Designing a nanobody against a G39P domain protein

The target is a replicative helicase inhibitor G39P N-terminal domain-containing protein, and the sequence here may be just one domain of it. The site lies on helices near its N-terminus, where a hydrophobic patch is flanked by charged side chains. The binder is a 126-residue nanobody. All structures and binding effects below are computed, and none has been tested by experiment.

Target sequence: MITRSDALDIMTAVIAAHPRTAPRWHDDPDAARATADIWAKMFNRHNLAAPDILEAVIVRAADTPQTAPEPGELVAAARQIRQDRASREQGDRDQRALHEAKIDRKIANFAGNFGMEIDGPIR

Starting nanobody: EVQLVESGGGLVQAGGSLRLFCAASGFPFILSYMAWLRQAPGKRREWVADIDNNGRTRYADSVKDRFTISRDNAKNTVSLQMNSLKPEDTAIYFCARYHPFIDIRTAPEDAPDIYWGQGTQVTVSS

Predicted structure:
Amino acid sequence: MITRSDALDIMTAVIAAHPRTAPRWHDDPDAARATADIWAKMFNRHNLAAPDILEAVIVRAADTPQTAPEPGELVAAARQIRQDRASREQGDRDQRALHEAKIDRKIANFAGNFGMEIDGPIR
Amino acid sequence: EVQLVESGGGLVQAGGSLRLFCAASGFPFILSYMAWLRQAPGKRREWVADIDNNGRTRYADSVKDRFTISRDNAKNTVSLQMNSLKPEDTAIYFCARYHPFIDIRTAPEDAPDIYWGQGTQVTVSS
């Protein structure tokens, strides 16, 4: 189940992938939290897992780098990622664990490649 | 499930050193900001140091030049090297995980977006 904190992580990944076009959520933390609650409900409507949504951020950024995604685009992409994995890995439960570890590595590489610095509010 | 497990606390004489560790799991560590806070008996929780996802650090004035926060993204750990310890450093030390959108120095202790470990006791004797 996607929590507010999971949605904030996904929003952070969107900022990392689209530093020029992502919404400026750091300017209004209360609005960012409200957005995260709505995003979590959208993801949970489709029973999505955070690793698939985080991969959706990466795939979408690679395909359409000039604009940050709307959350509905992430839903659609994450559902496709889940379906593609299930089709290839029918009957092999260990592949899901490998997929989750691979996504963590992809996020790490993505952040490093963009020289990620997420400007937070006053520190 | 987010987990933060602190270790390395103990009893030490004034002028001594300790190194605290925080093992993190259940979240994308490299996207997270990490912090150490402490709570002395009868006092409010006090921010000590934090480190952003790029390794930039900030320190409370009371610990600057004596404490060093660092992170190891390969091991998902944060550490706090504490040198020249004083009796006033006696406290329970908490590792915290938070998002870039939050100012850990002013956030309420019960904020639902901030995750805390159970804490580790540091006691500095005279």

Residues are numbered sequentially along each chain, without an antibody numbering scheme. At the start, the nanobody's third binding loop, CDR3, lies across target Ser5, Leu8, Asp9 and their neighbors, while CDR1 and CDR2 mostly meet the target's C-terminal stretch. Each design modifies the running best, initially this starting nanobody.

Is the Pro28His + Asp52Gln + Tyr115Thr design predicted to bind more strongly? No, it appears comparable, so it is not kept. Binder position 28 moves from target Asp9 to Leu54, Gln52 loses the aspartate's salt bridge to target Arg123, and Thr115 loses the tyrosine's contact with target Ser5. The nanobody shifts and sheds other Arg123 contacts too, suggesting that they matter little or that new contacts compensate.

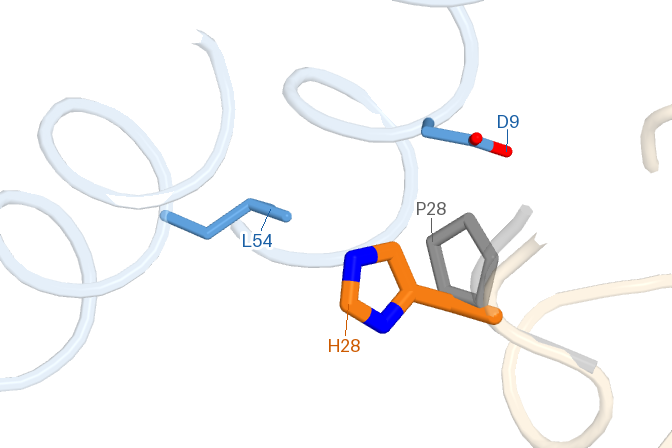
Pro28His beside target Asp9 and Leu54, with the old side chain gray, the new one orange and target residues blue. Throughout, dashed lines are the polar contacts of just the one model drawn; the description keeps to bonds found in a majority of the models.

Does Phe101Leu + Asp113Thr + Tyr115Phe affect binding? It seems to: predicted binding weakens sharply. Binder Phe101 normally rests against target Leu8, Ile15, Trp25 and His26, while binder Asp113 pairs with target Arg33 and binder Tyr115 touches target Ser5. With an aromatic ring, a charge and a hydroxyl removed together, the nanobody cannot be placed reliably, and no single replacement can be blamed.

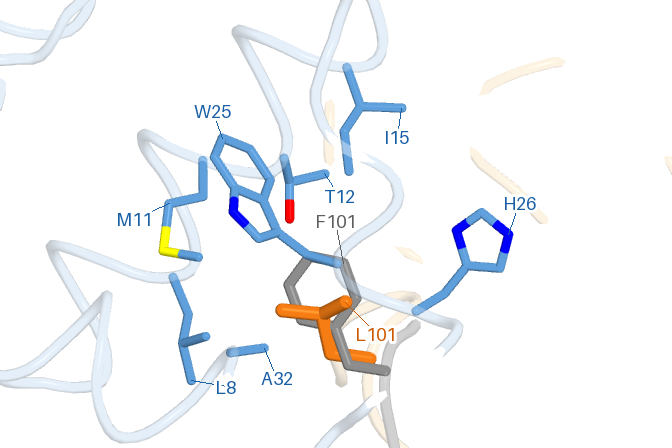
Phe101Leu among target residues including Leu8, Ile15, Trp25 and His26.

Is Asp113Ile alone worth making? Probably not, as binding is predicted to fall. The binder's aspartate touches target Leu8 and forms a salt bridge with Arg33. Isoleucine could suit the leucine but cannot pair with the arginine, a plausible cause of the loss, although the new binding geometry is uncertain.

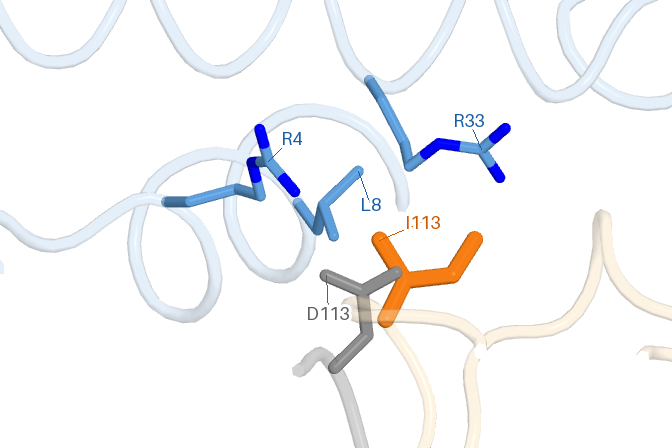
Asp113Ile with target Arg4, Leu8 and Arg33.

Would Arg97Asn + Ile102Met + Asp113Tyr strengthen the grip? No, the modeled grip is far weaker, with no dependable arrangement of the complex. Binder Ile102 only grazes target Arg33, but binder Arg97 and Asp113 form salt bridges with target Asp9 and Arg33, respectively. Neutralizing both may remove the charge pairing that orients CDR3.

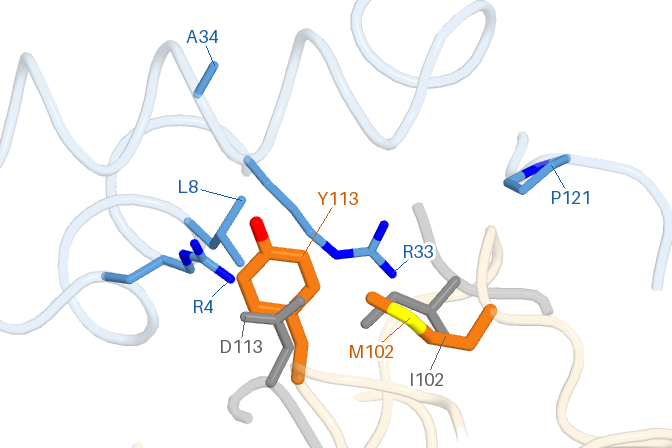
Asp113Tyr and Ile102Met laid onto the earlier design's pose, near target Arg4, Leu8 and Arg33.

Is Asn54Arg better, worse or the same as the running best? About the same in predicted binding, so the starting nanobody stays. Arginine keeps the asparagine's hydrogen bond to the backbone of target Met116 and adds packing against that residue, while binder Tyr33 leaves target Arg123. The extra contact brings no evident net benefit.

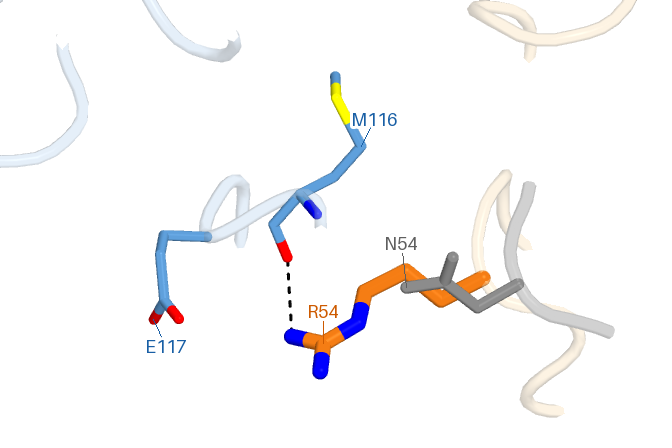
Asn54Arg next to target Met116 and Glu117.

Is binding lost with Tyr33Pro + Arg97Leu + His99Asn? Yes, predicted binding declines steeply, and the new contacts cannot be trusted. In the running best, binder Tyr33 touches target Arg123, and binder Arg97 and His99 make polar bonds to target Ser5 and Asp9. Leucine cannot make such side-chain bonds, asparagine has less reach than histidine, and proline may distort the backbone, so any of the three could contribute.

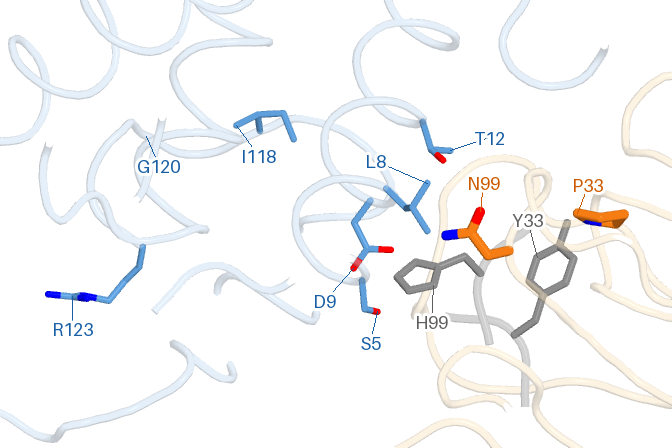
His99Asn and Tyr33Pro with target residues including Ser5, Leu8, Asp9 and Arg123.

Is the Phe27Asn design predicted to bind more strongly? No, it appears to bind more weakly, and its placement becomes uncertain. Binder Phe27 has no consistent target contact, so contacts do not explain this. Its ring may support the shape of CDR1 from within.

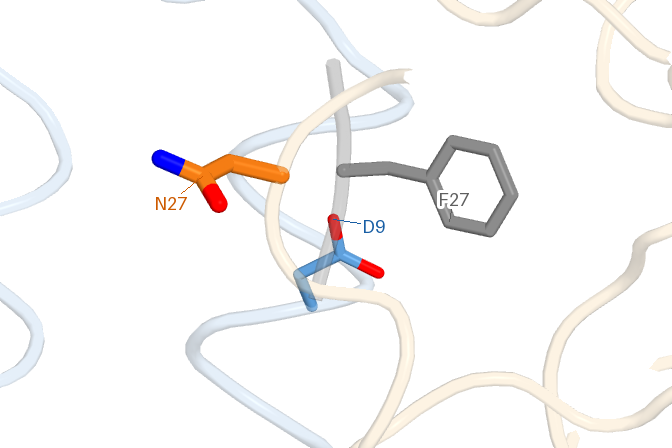
Phe27Asn shown with target Asp9.

Does Asn53Leu change how well the nanobody binds? It seems to: predicted binding improves, and this becomes the running best. The asparagine only brushes target Ile118, and the leucine only brushes target Thr12. The nanobody shifts, however, bringing its Leu31 against target Ala13 and breaking the salt bridges from its Asp50 and Asp52 to target Arg123. The gain may come from this reseating more than from the leucine's own contact.

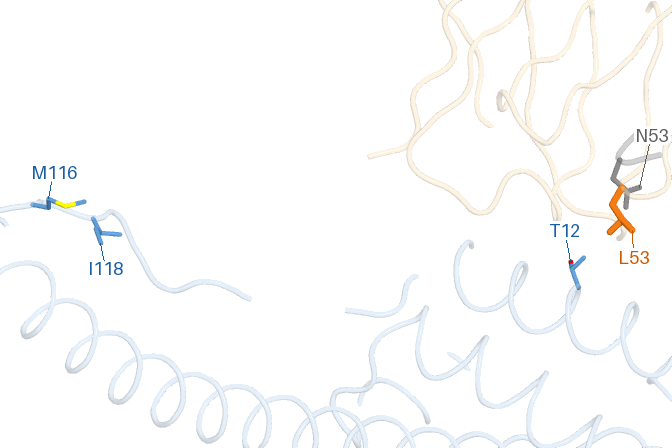
Asn53Leu with target Thr12, Met116 and Ile118.

Is Asp113Ile worth making on this new background? Probably not, since a drop in binding is again predicted. Binder Asp113 now forms salt bridges with both target Arg4 and Arg33. In a shifted pose, isoleucine lies against target Arg4 and Leu8 but supplies neither bridge, suggesting that hydrophobic contact cannot replace the negative charge.

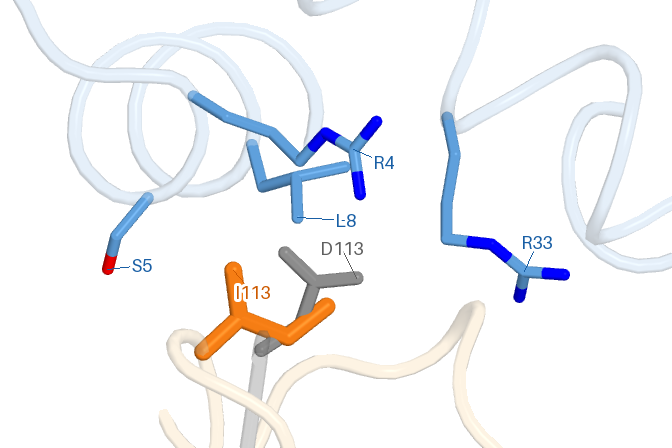
Asp113Ile beside target Arg4, Ser5, Leu8 and Arg33.

Would Ile102Val tighten the hold on the target? No, computed binding stays roughly where it was, and isoleucine is retained. Although the pose shifts, both side chains merely skim target Arg33, so trimming one carbon probably removes little of use.

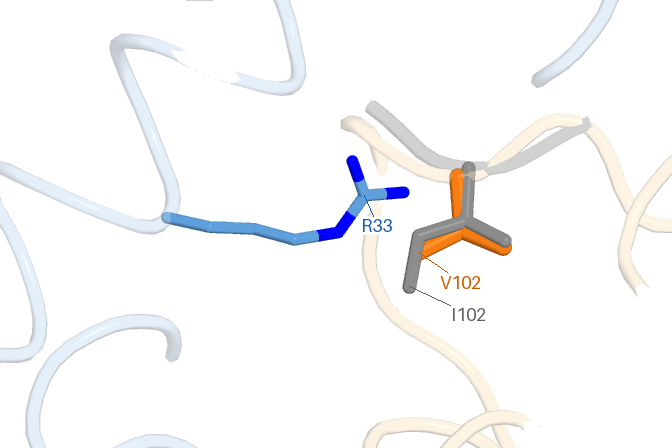
Ile102Val near target Arg33, with the old binder laid onto the new pose.

Is Leu31Val + Arg97Gly + Phe101Met better than the running best, worse or the same? Much worse, by prediction, with no clear binding orientation. The replacements shorten a side chain touching target Thr12 and Ala13, delete the salt bridge to target Asp9, and remove the ring covering the target's patch around Leu8, Ile15 and Trp25. Their separate costs are unknown.

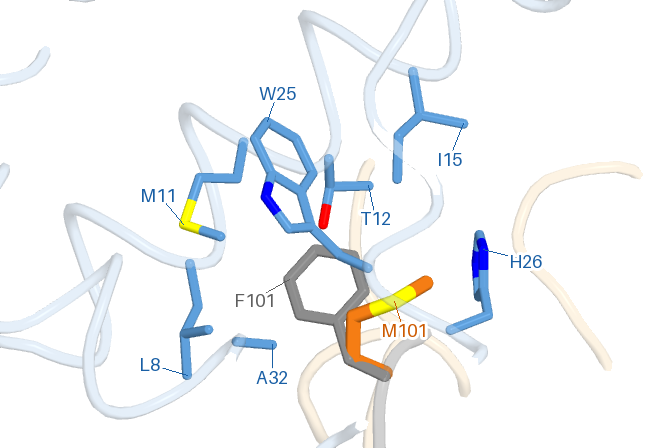
Phe101Met laid onto the earlier design's pose, among target residues including Leu8, Ile15 and Trp25.

Does binding suffer with Leu53Asn + Asn54Asp + Glu109Pro? Yes, it is predicted to decline greatly. The pose shifts, but none of these binder positions holds the target firmly before or after, so their contacts offer little explanation. Undoing the helpful Leu53 may contribute, as may the altered charges or a proline constraining CDR3.

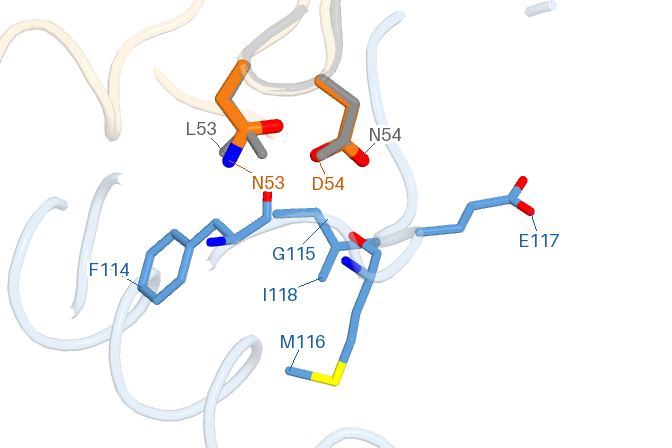
Leu53Asn and Asn54Asp with target Phe114 through Ile118, the old binder laid onto the new pose.

Is the Pro100Gln + Phe101Trp + Pro112Thr design expected to bind more strongly? Yes, it appears to, and all three replacements carry forward. Binder Trp101 keeps much of the phenylalanine's hydrophobic contact and adds a hydrogen bond to the backbone of target Arg24. Binder Gln100 touches target Thr12 more lightly than proline does, and position 112 still just grazes target Arg4. The pose shifts, and either the new bond or a loop freed of two prolines could be helping.

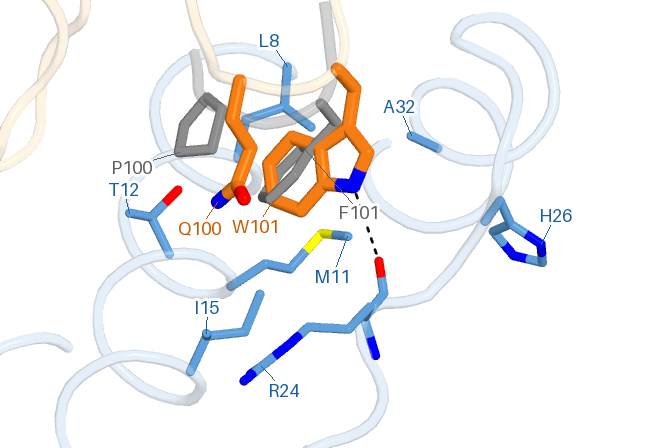
Phe101Trp and Pro100Gln with target residues including Leu8, Thr12, Ile15 and Arg24.

Does Arg56Ser + His99Phe + Trp101Phe make a difference to binding? It seems to: modeled binding improves, giving a new running best. Binder Phe99 gives up histidine's hydrogen bonds to target Ser5 and Asp9 but still lies against Ser5 and Leu8. As the nanobody shifts, its restored Phe101 meets target Leu8, His26, Pro29, Ala32 and Arg33, and its Gln100 settles against target His26. Position 56 has no lasting contact either way. Better nonpolar fit may outweigh the lost hydrogen bonds, though no replacement is tested alone.

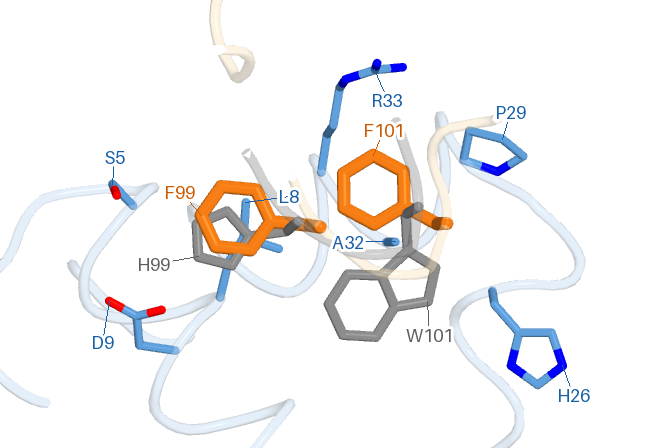
Trp101Phe and His99Phe with target residues including Ser5, Leu8, His26, Pro29 and Arg33.

Is Ser56Arg + Phe99His + Gln100Pro worthwhile? Probably not, as binding is predicted to fall a long way. Binder His99 regains hydrogen bonds to target Ser5 and Asp9, Pro100 returns to target Thr12, and Arg56 makes no stable contact. Binder Phe101 slides from target Arg33 back toward Trp25. The seating of the loop seems to matter more than the recovered hydrogen bonds.

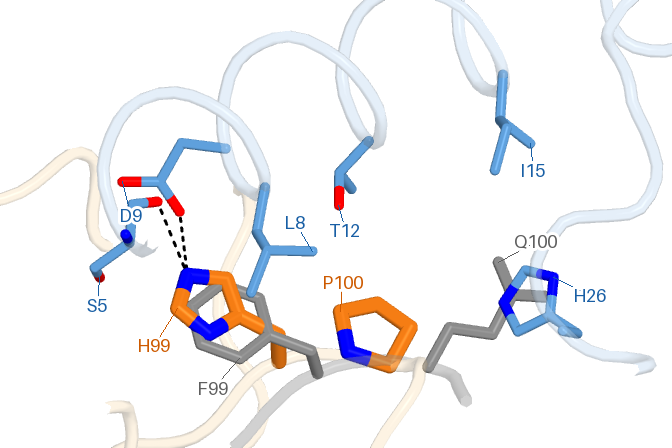
Phe99His and Gln100Pro with target residues including Ser5, Asp9, Thr12 and His26.

Would Phe99Met strengthen the grip? No, it greatly weakens the predicted grip and leaves the binding geometry unresolved. Methionine is also hydrophobic, so that property alone appears insufficient. The flat, rigid ring of binder Phe99 may fit against target Ser5 and Leu8 in a way a flexible chain cannot.

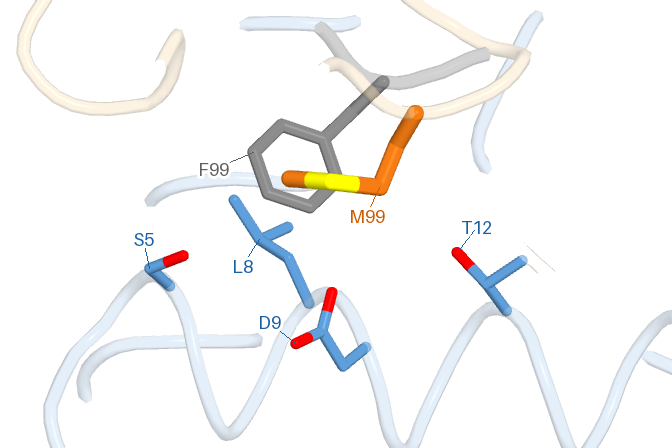
Phe99Met beside target Ser5, Leu8, Asp9 and Thr12.

The best design overall carries Asn53Leu + Arg56Ser + His99Phe + Pro100Gln + Pro112Thr. It is predicted to bind far better than the starting nanobody, with a confidently modeled interface.

Final nanobody: EVQLVESGGGLVQAGGSLRLFCAASGFPFILSYMAWLRQAPGKRREWVADIDLNGSTRYADSVKDRFTISRDNAKNTVSLQMNSLKPEDTAIYFCARYFQFIDIRTAPEDATDIYWGQGTQVTVSS

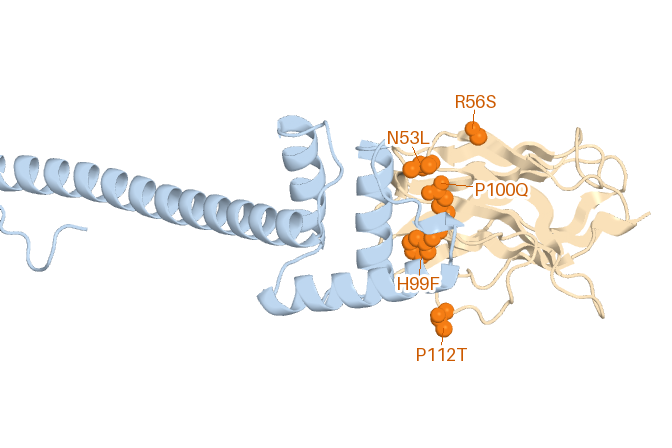
The final complex, with the target pale blue, the binder pale orange and side chains that differ from the start as orange spheres.

The predictions favor a binder whose CDR3 covers the target's N-terminal helices with aromatic rings flanked by complementary charges. Binder Phe99 lies on target Ser5 and Leu8, and binder Phe101 spans the target surface from Leu8 to Arg33. A negative side chain at binder position 113 pairs with target Arg33, and a positive one at 97 pairs with target Asp9. Single replacements support the choices at 99 and 113, whereas the evidence for 97 and 101 comes from combinations.

Around that core, the favored binder sets Pro28 against target Asp9 and Leu54, Leu31 against target Ala13, and Gln100 against target His26. It also keeps Phe27 and Leu53, despite their scant direct contact. The predictions argue against neutralizing either key charge, putting methionine at 99, or preserving hydrogen bonds at the expense of overall fit, and they show no need for salt bridges to target Arg123.